The target is the ferredoxin subunit of 3-phenylpropionate/trans-cinnamate dioxygenase from Micrococcus.

Its sequence: MTDTAATENAEIHVGAATDLPEGQGLVVPTGTTGHWDDIAVFHTQDGRFHAVDDSCTHGDVSLAEGELEEDTIECWLHGSAFCLTDGKPQCLPATEPIGVHRVEERDGQLYLTVVDKKQK

Our starting minibinder, of 93 residues: QRVYYERITDPDQIQYILNVLRQGREEKVRRIVEKLIRQVARRNGLDAPFRVTRMRREGDRYYFDARAIGRPASASFSIRPSERTAEVRIRAQ

In silico complex, binder last:
Amino acid sequence: MTDTAATENAEIHVGAATDLPEGQGLVVPTGTTGHWDDIAVFHTQDGRFHAVDDSCTHGDVSLAEGELEEDTIECWLHGSAFCLTDGKPQCLPATEPIGVHRVEERDGQLYLTVVDKKQK
Amino acid sequence: QRVYYERITDPDQIQYILNVLRQGREEKVRRIVEKLIRQVARRNGLDAPFRVTRMRREGDRYYFDARAIGRPASASFSIRPSERTAEVRIRAQ
């Protein structure tokens, strides 16, 4: 019964992986996901995809527009940086983490699963 | 022709830009300024990206000149480190 007790949110088709080049991000809006925030999806230079809440917890601007590093996203407004794998702030001024979601590539297409762990 | 002006009043943002300038990270500061100009433009009903085309220094003030992509608009951002003041001006047709 343990494996059947967990029900994940349905996958959402985001688009083709080739539409999101390495080093870039895109935004999946709340109207598509039903999530309280937009979700930023990043294609990091190591070839991986990451999905996080799009709002910087310090300045409330889009993280998709920030500076992407290997495994962190830096907000352009004040320079707050967040780890893409666990959402934790890596430097001031942000002190609150961002939500982390699942994204995977299958057959050249991107699929997002919203994770409700710290739902508002 | 419309002209929009906004003084940047967020001291943490001013400090961040000054830090990036002091690091000599010219491409990074250009990208930050482009985002800031776009934010000001959006608040004034102009939803277009801007590209910084020139950075120059006159005395103790830095100027960033920019043009909108796909729209007949230009902008400048300026910042004065000694007074910790910054402003955006946008000119649109």

Every structure and every verdict on binding here is computed, not measured.

Once K35→Y/R42→K is introduced into the starting design, our first template, the predicted interaction weakens sharply. In the binder's second helix, K35 lies against target E65 and W76, while R42 has no lasting contact. The mutant cannot be placed reliably, so we can only suspect that tyrosine's rigid ring fits badly where lysine could bend.

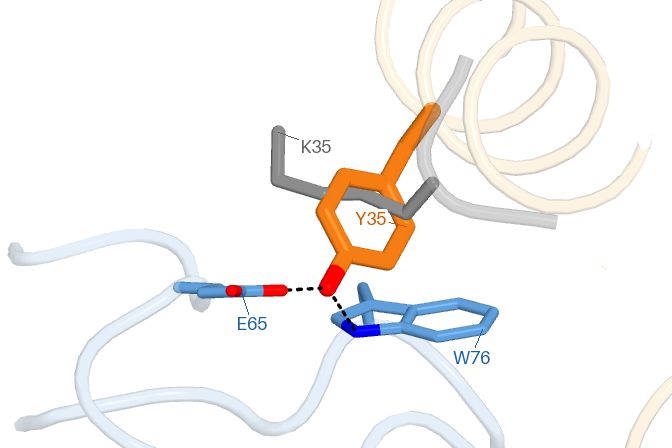
Binder K35→Y beside target E65 and W76, with the old side chain gray, the new one orange and target residues blue. Here and below, any dashes link polar atoms that lie close in one sampled model; only those that persist from model to model count as bonds in the text.

Next comes I32→M/Q39→I, a large predicted step back from the template. Binder I32 grazes target W76, and binder Q39 rests against it. Reshaping both may spoil the fit around that ring, but no dependable complex emerges to tell us.

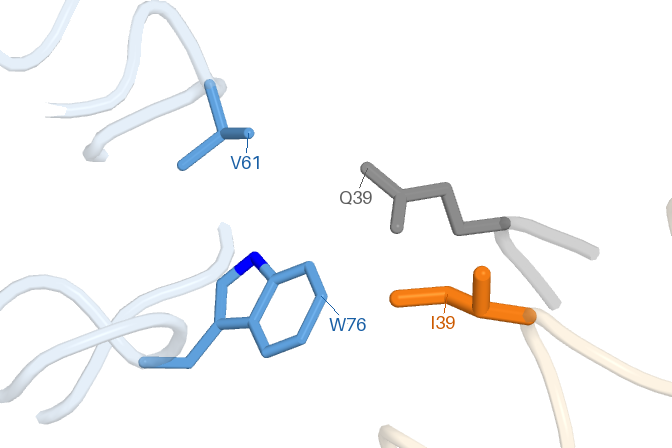
Binder Q39→I near target V61 and W76.

D10→P/D12→I in the binder is expected to lower affinity. Isoleucine keeps the contact with target H78 and reaches target P93, but proline gives up the hydrogen bond from binder D10 to that histidine. Perhaps this loss, or a stiffened loop, outweighs the added packing.

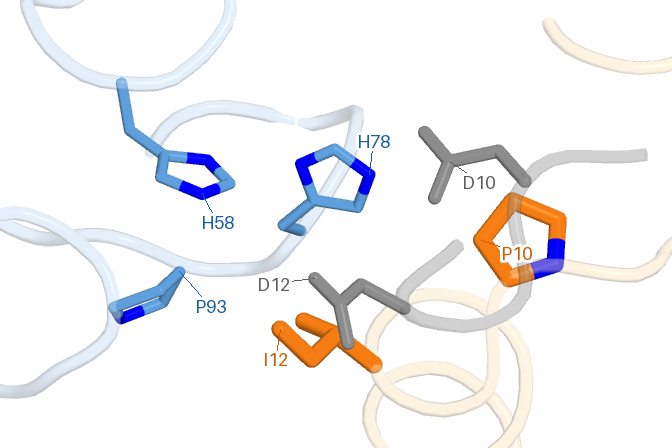
Binder D10→P/D12→I with target H58, H78 and P93.

The Y16→T/I32→Y mutant, modelled with the target, seems a far weaker binder. Y16, in the binder's first helix, hydrogen-bonds to target E74 and lies across target W76 through G79. Threonine probably cannot cover that surface, and tyrosine at 32 may crowd it, though the mutant's placement is uncertain.

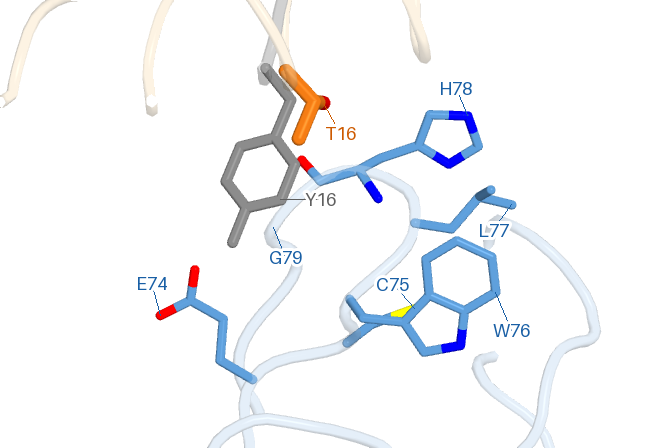
Binder Y16→T, overlaid on the template's pose, along target E74 through G79.

It would seem that D10→F/Q39→E leaves predicted affinity lower. The hydrogen bond to target H78 goes again, and glutamate only brushes target W76, where glutamine packed. A negative charge may also be unwelcome on this acidic target. Binder D12 picks up target P93, apparently without compensating.

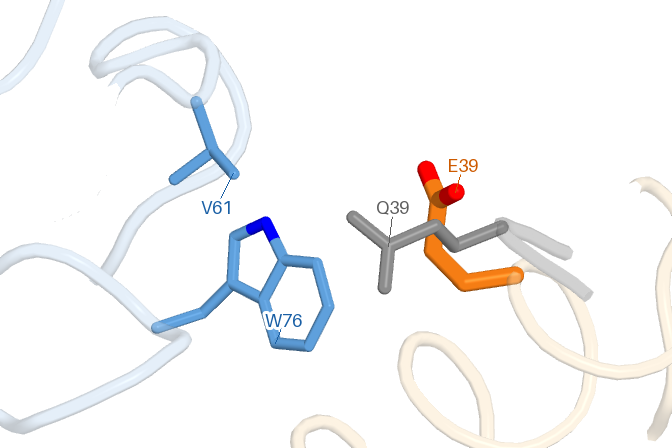
Binder Q39→E near target V61 and W76.

Relative to the template, Y16→F/K35→L is predicted to bind better, and becomes the new template. Phenylalanine loses the hydrogen bond to target E74 but covers the same surface, and leucine takes over lysine's contacts with target E65 and W76. Target E67 now forms salt bridges with binder R25 and K28 instead of R31. Burying greasier side chains plausibly helps, though we cannot credit either mutation alone.

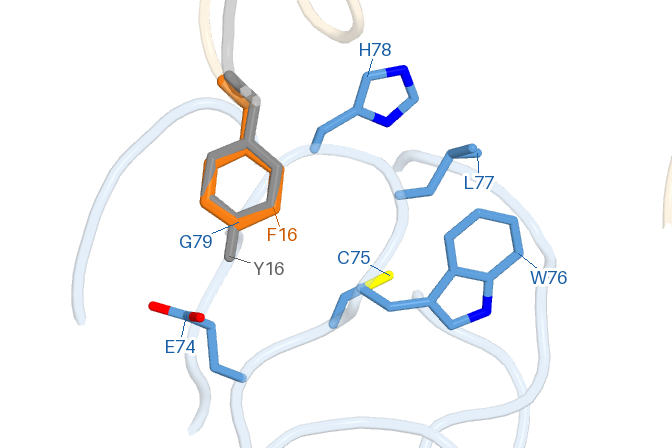
Binder Y16→F along target E74 through G79.

With Q13→N/L35→E in place, the computed interaction weakens greatly, and no trustworthy binding mode remains. Binder Q13 touches target L77, which the shorter asparagine may miss. Glutamate at 35 would put an acid beside target E65, so repulsion is a reasonable guess.

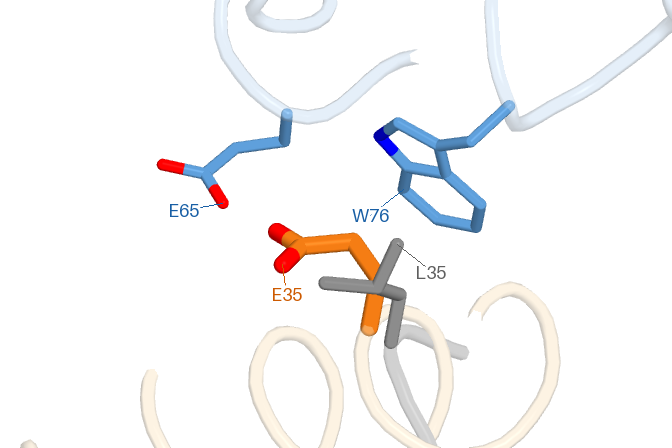
Binder L35→E beside target E65 and W76.

For F16→Y/Q39→V, the prediction is a regression from the template. The restored hydroxyl bonds to target E74, but the ring stops packing against that residue and target W76. Valine does meet the tryptophan, while binder D10 replaces D12 in packing against target H78. An added hydrogen bond evidently guarantees no gain.

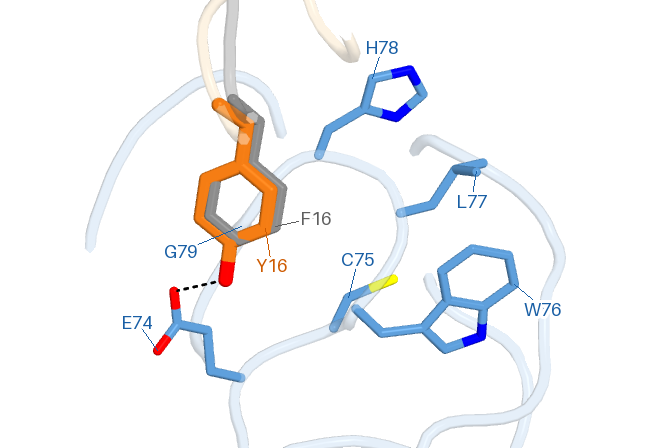
Binder F16→Y along target E74 through G79.

I32→T/L35→F is expected to cut affinity severely. Both binder positions border target W76, with leucine making the firmer contact. Threonine adds polarity and phenylalanine adds bulk. Either could disturb this patch, but the modelled complex is too uncertain to say.

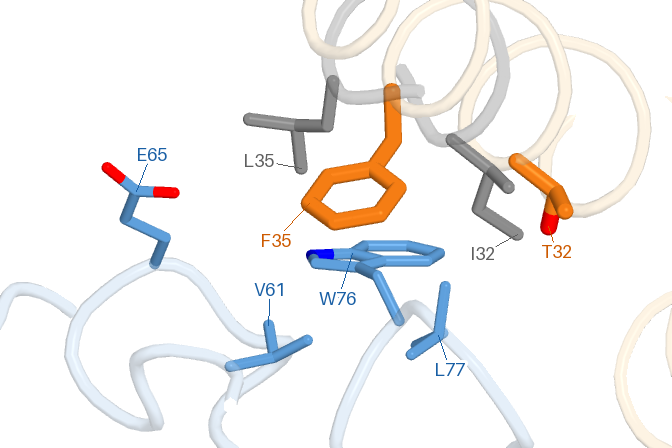
Binder I32→T/L35→F with target V61, E65, W76 and L77.

In the model, K28→Y/L35→V looks a much weaker binder, with no settled position on the target. Tyrosine cannot replace the salt bridges from binder K28 to target E67 and E74. Valine, shorter than leucine and less comfortable in a helix, may also fall short of target W76.

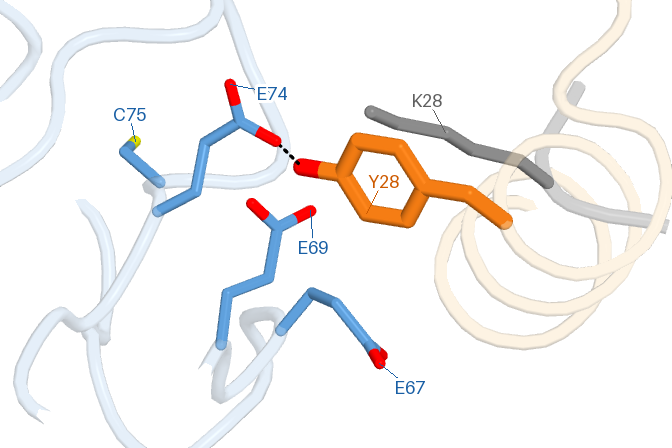
Binder K28→Y near target E67, E69 and E74.

Q13→F/Q39→R appears to leave predicted affinity higher, so this mutant becomes the template. Phenylalanine takes glutamine's place against target L77, a natural hydrophobic partner. Arginine lies against target W76, which glutamine only skimmed, and its positive charge could suit both the ring and the acidic surroundings. Binder F16 loses that tryptophan, but binder D12 gains packing with target P93 and a hydrogen bond to target H58, and binder R31 bonds to the backbone of target E65.

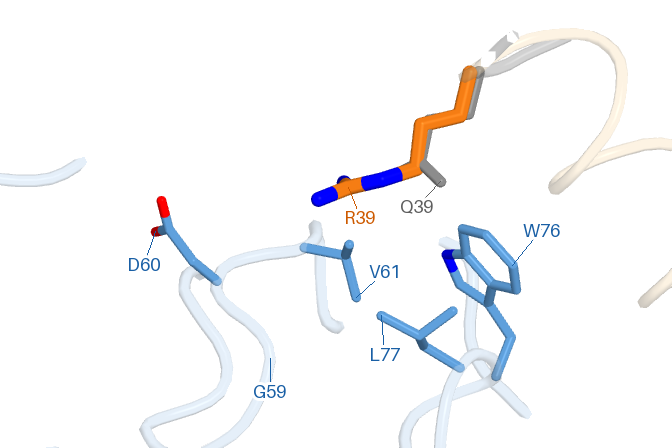
Binder Q39→R near target D60, V61, W76 and L77.

Once we have I32→K/L35→E/L36→Q, the predicted interaction falls off steeply. The original binder residues give target W76 a hydrophobic surround, and all become charged or polar. No convincing complex forms, presumably because that surround is gone.

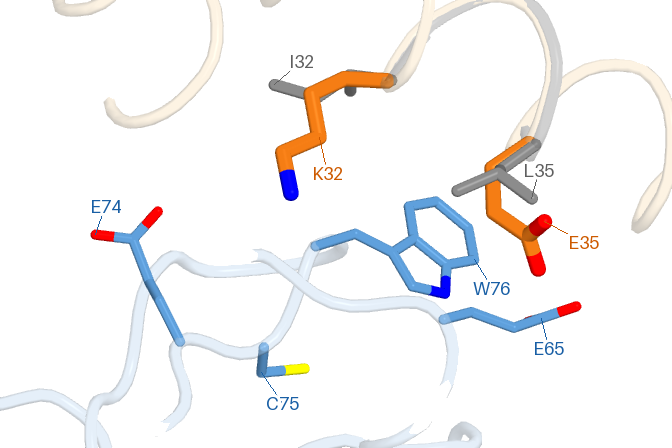
Binder I32→K/L35→E, overlaid on the template's pose, near target E65, E74 and W76.

R25→E/L35→Y registers as a large computed setback against the template. Reversing the charge at binder 25 would turn a salt bridge with target E67 into repulsion, and a ring again replaces the leucine beside target W76. Without a reliable structure, both remain suspects.

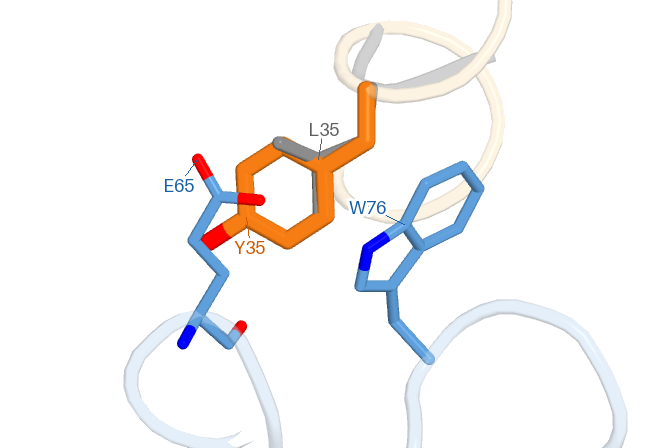
Binder L35→Y, overlaid on the template's pose, beside target E65 and W76.

Y5→F/L18→I/L35→R is expected to reduce affinity. Binder positions 5 and 18 make no regular contact before or after. Arginine keeps leucine's partners and takes over the backbone hydrogen bond to target E65 from binder R31. Meanwhile, target E67 trades its salt bridges with binder R25 and K28 for one with R31, possibly a poor exchange.

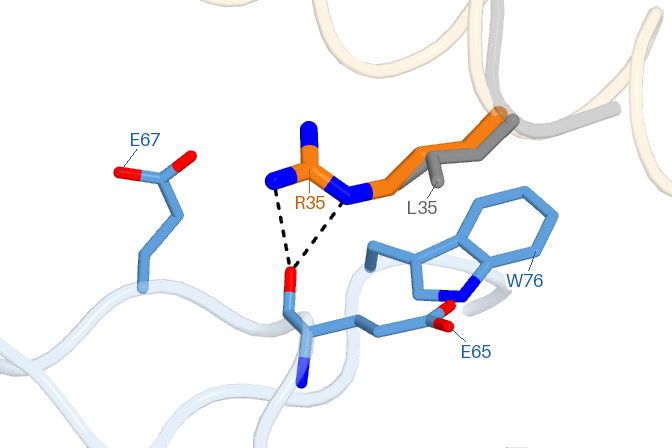
Binder L35→R with target E65, E67 and W76.

Modelled in complex, the F13→Q/R38→K mutant is seemingly a weaker binder. Lysine makes a salt bridge to target E65 that arginine lacked, glutamine still touches target L77, and binder F16 regains target W76. However, binder D12 lets go of target H58 and P93. That, or the loss of phenylalanine's hydrophobic surface, may be the cost.

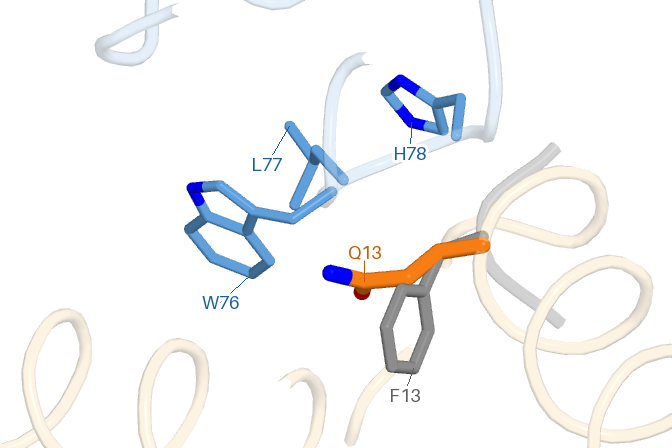
Binder F13→Q near target W76, L77 and H78.

It would seem that F13→Y/L35→M leaves computed affinity far lower. Yet tyrosine still meets target L77, methionine still meets target E65 and W76, and binder F16 recovers the tryptophan. The contacts do not explain this drop.

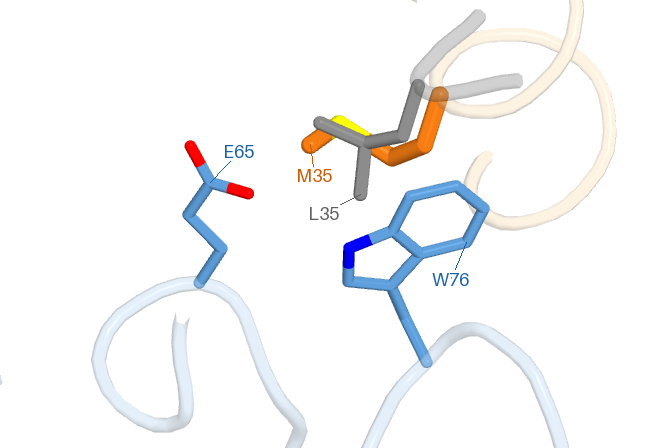
Binder L35→M beside target E65 and W76.

Compared with the template, D10→T/K28→H/R39→Y is predicted to bind much worse. Threonine loses the hydrogen bond to target H78, and histidine, usually neutral, loses the salt bridges to target E67 and E74. Tyrosine keeps target W76 and adds target V61, but that packing probably cannot offset the missing polar contacts and positive charge.

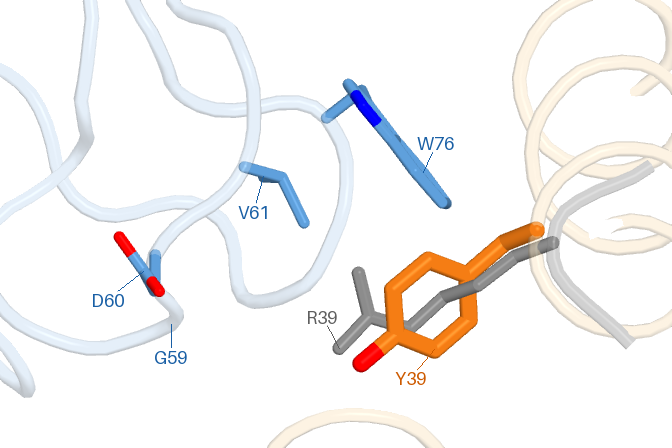
Binder R39→Y near target G59, D60, V61 and W76.

Once F16→V/I32→V/L36→Y is introduced, the modelled interaction weakens drastically. Of the broad surface under binder F16, valine retains only target H78, a likely source of the damage. Position 32 still grazes target W76, and tyrosine at 36 extends to target L77, while binder D12 loses target H58 and P93.

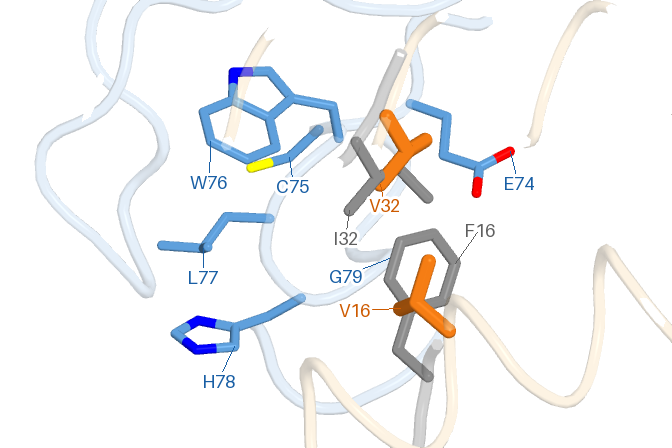
Binder F16→V/I32→V along target E74 through G79.

With D12→L/E34→G/R38→K, we have a predicted improvement on the template, and the mutations are kept. Leucine gives up the hydrogen bond to target H58 but stays against target H78 and P93, whose rings may prefer a nonpolar neighbour. Lysine adds a salt bridge to target E65, binder D10 now also packs against target H78, and position 34 stays out of steady contact. Lysine at 38 and a hydrophobic residue at 12 each appeared in a losing mutant too, so the credit belongs to the combination.

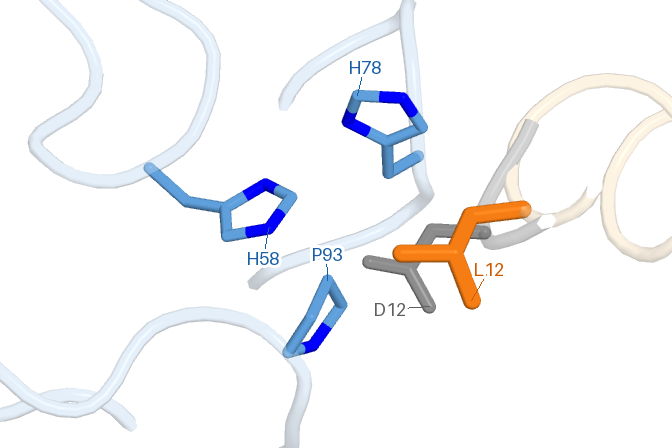
Binder D12→L with target H58, H78 and P93.

That mutant is our best overall, with a confidently modelled interface and far better predicted binding than the start. It carries D12→L/Q13→F/Y16→F/E34→G/K35→L/R38→K/Q39→R.

Its sequence: QRVYYERITDPLFIQFILNVLRQGREEKVRRIVGLLIKRVARRNGLDAPFRVTRMRREGDRYYFDARAIGRPASASFSIRPSERTAEVRIRAQ

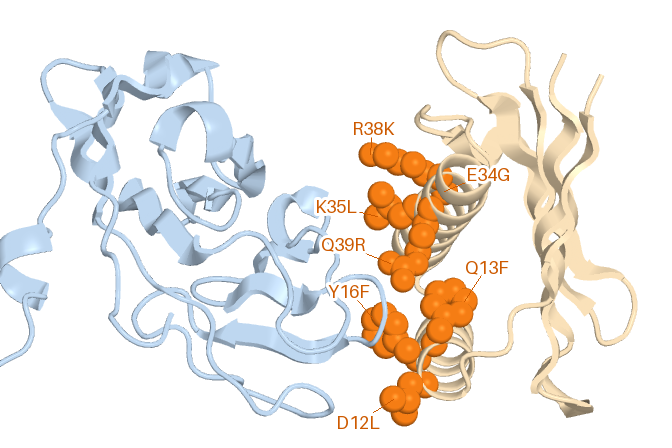
The whole final complex, with the target pale blue, the binder pale orange and side chains that differ from the start as orange spheres.

So what does this target want? Since mutations always came in groups, each preference is an inference. The predictions favor hydrophobic cover for the target loop from W76 to H78: phenylalanines at binder 13 and 16, leucine at 12 against target H78 and P93, and leucines at 35 and 36 against target W76. Around that core, they favor binder D10 hydrogen-bonding to target H78, and binder R39 lying against the tryptophan. They also favor positive charges facing the target's acids, with binder R25, K28 and R31 at target E67, K28 also at target E74, and binder K38 at target E65.

The predictions argue against shrinking the ring at binder 16, giving up D10, removing the positive charge at 25 or 28, or making 32 and 36 polar. And they suggest keeping leucine at 35, since every mutant that replaced it fared worse, whether the newcomer was charged, aromatic, smaller or as similar as methionine.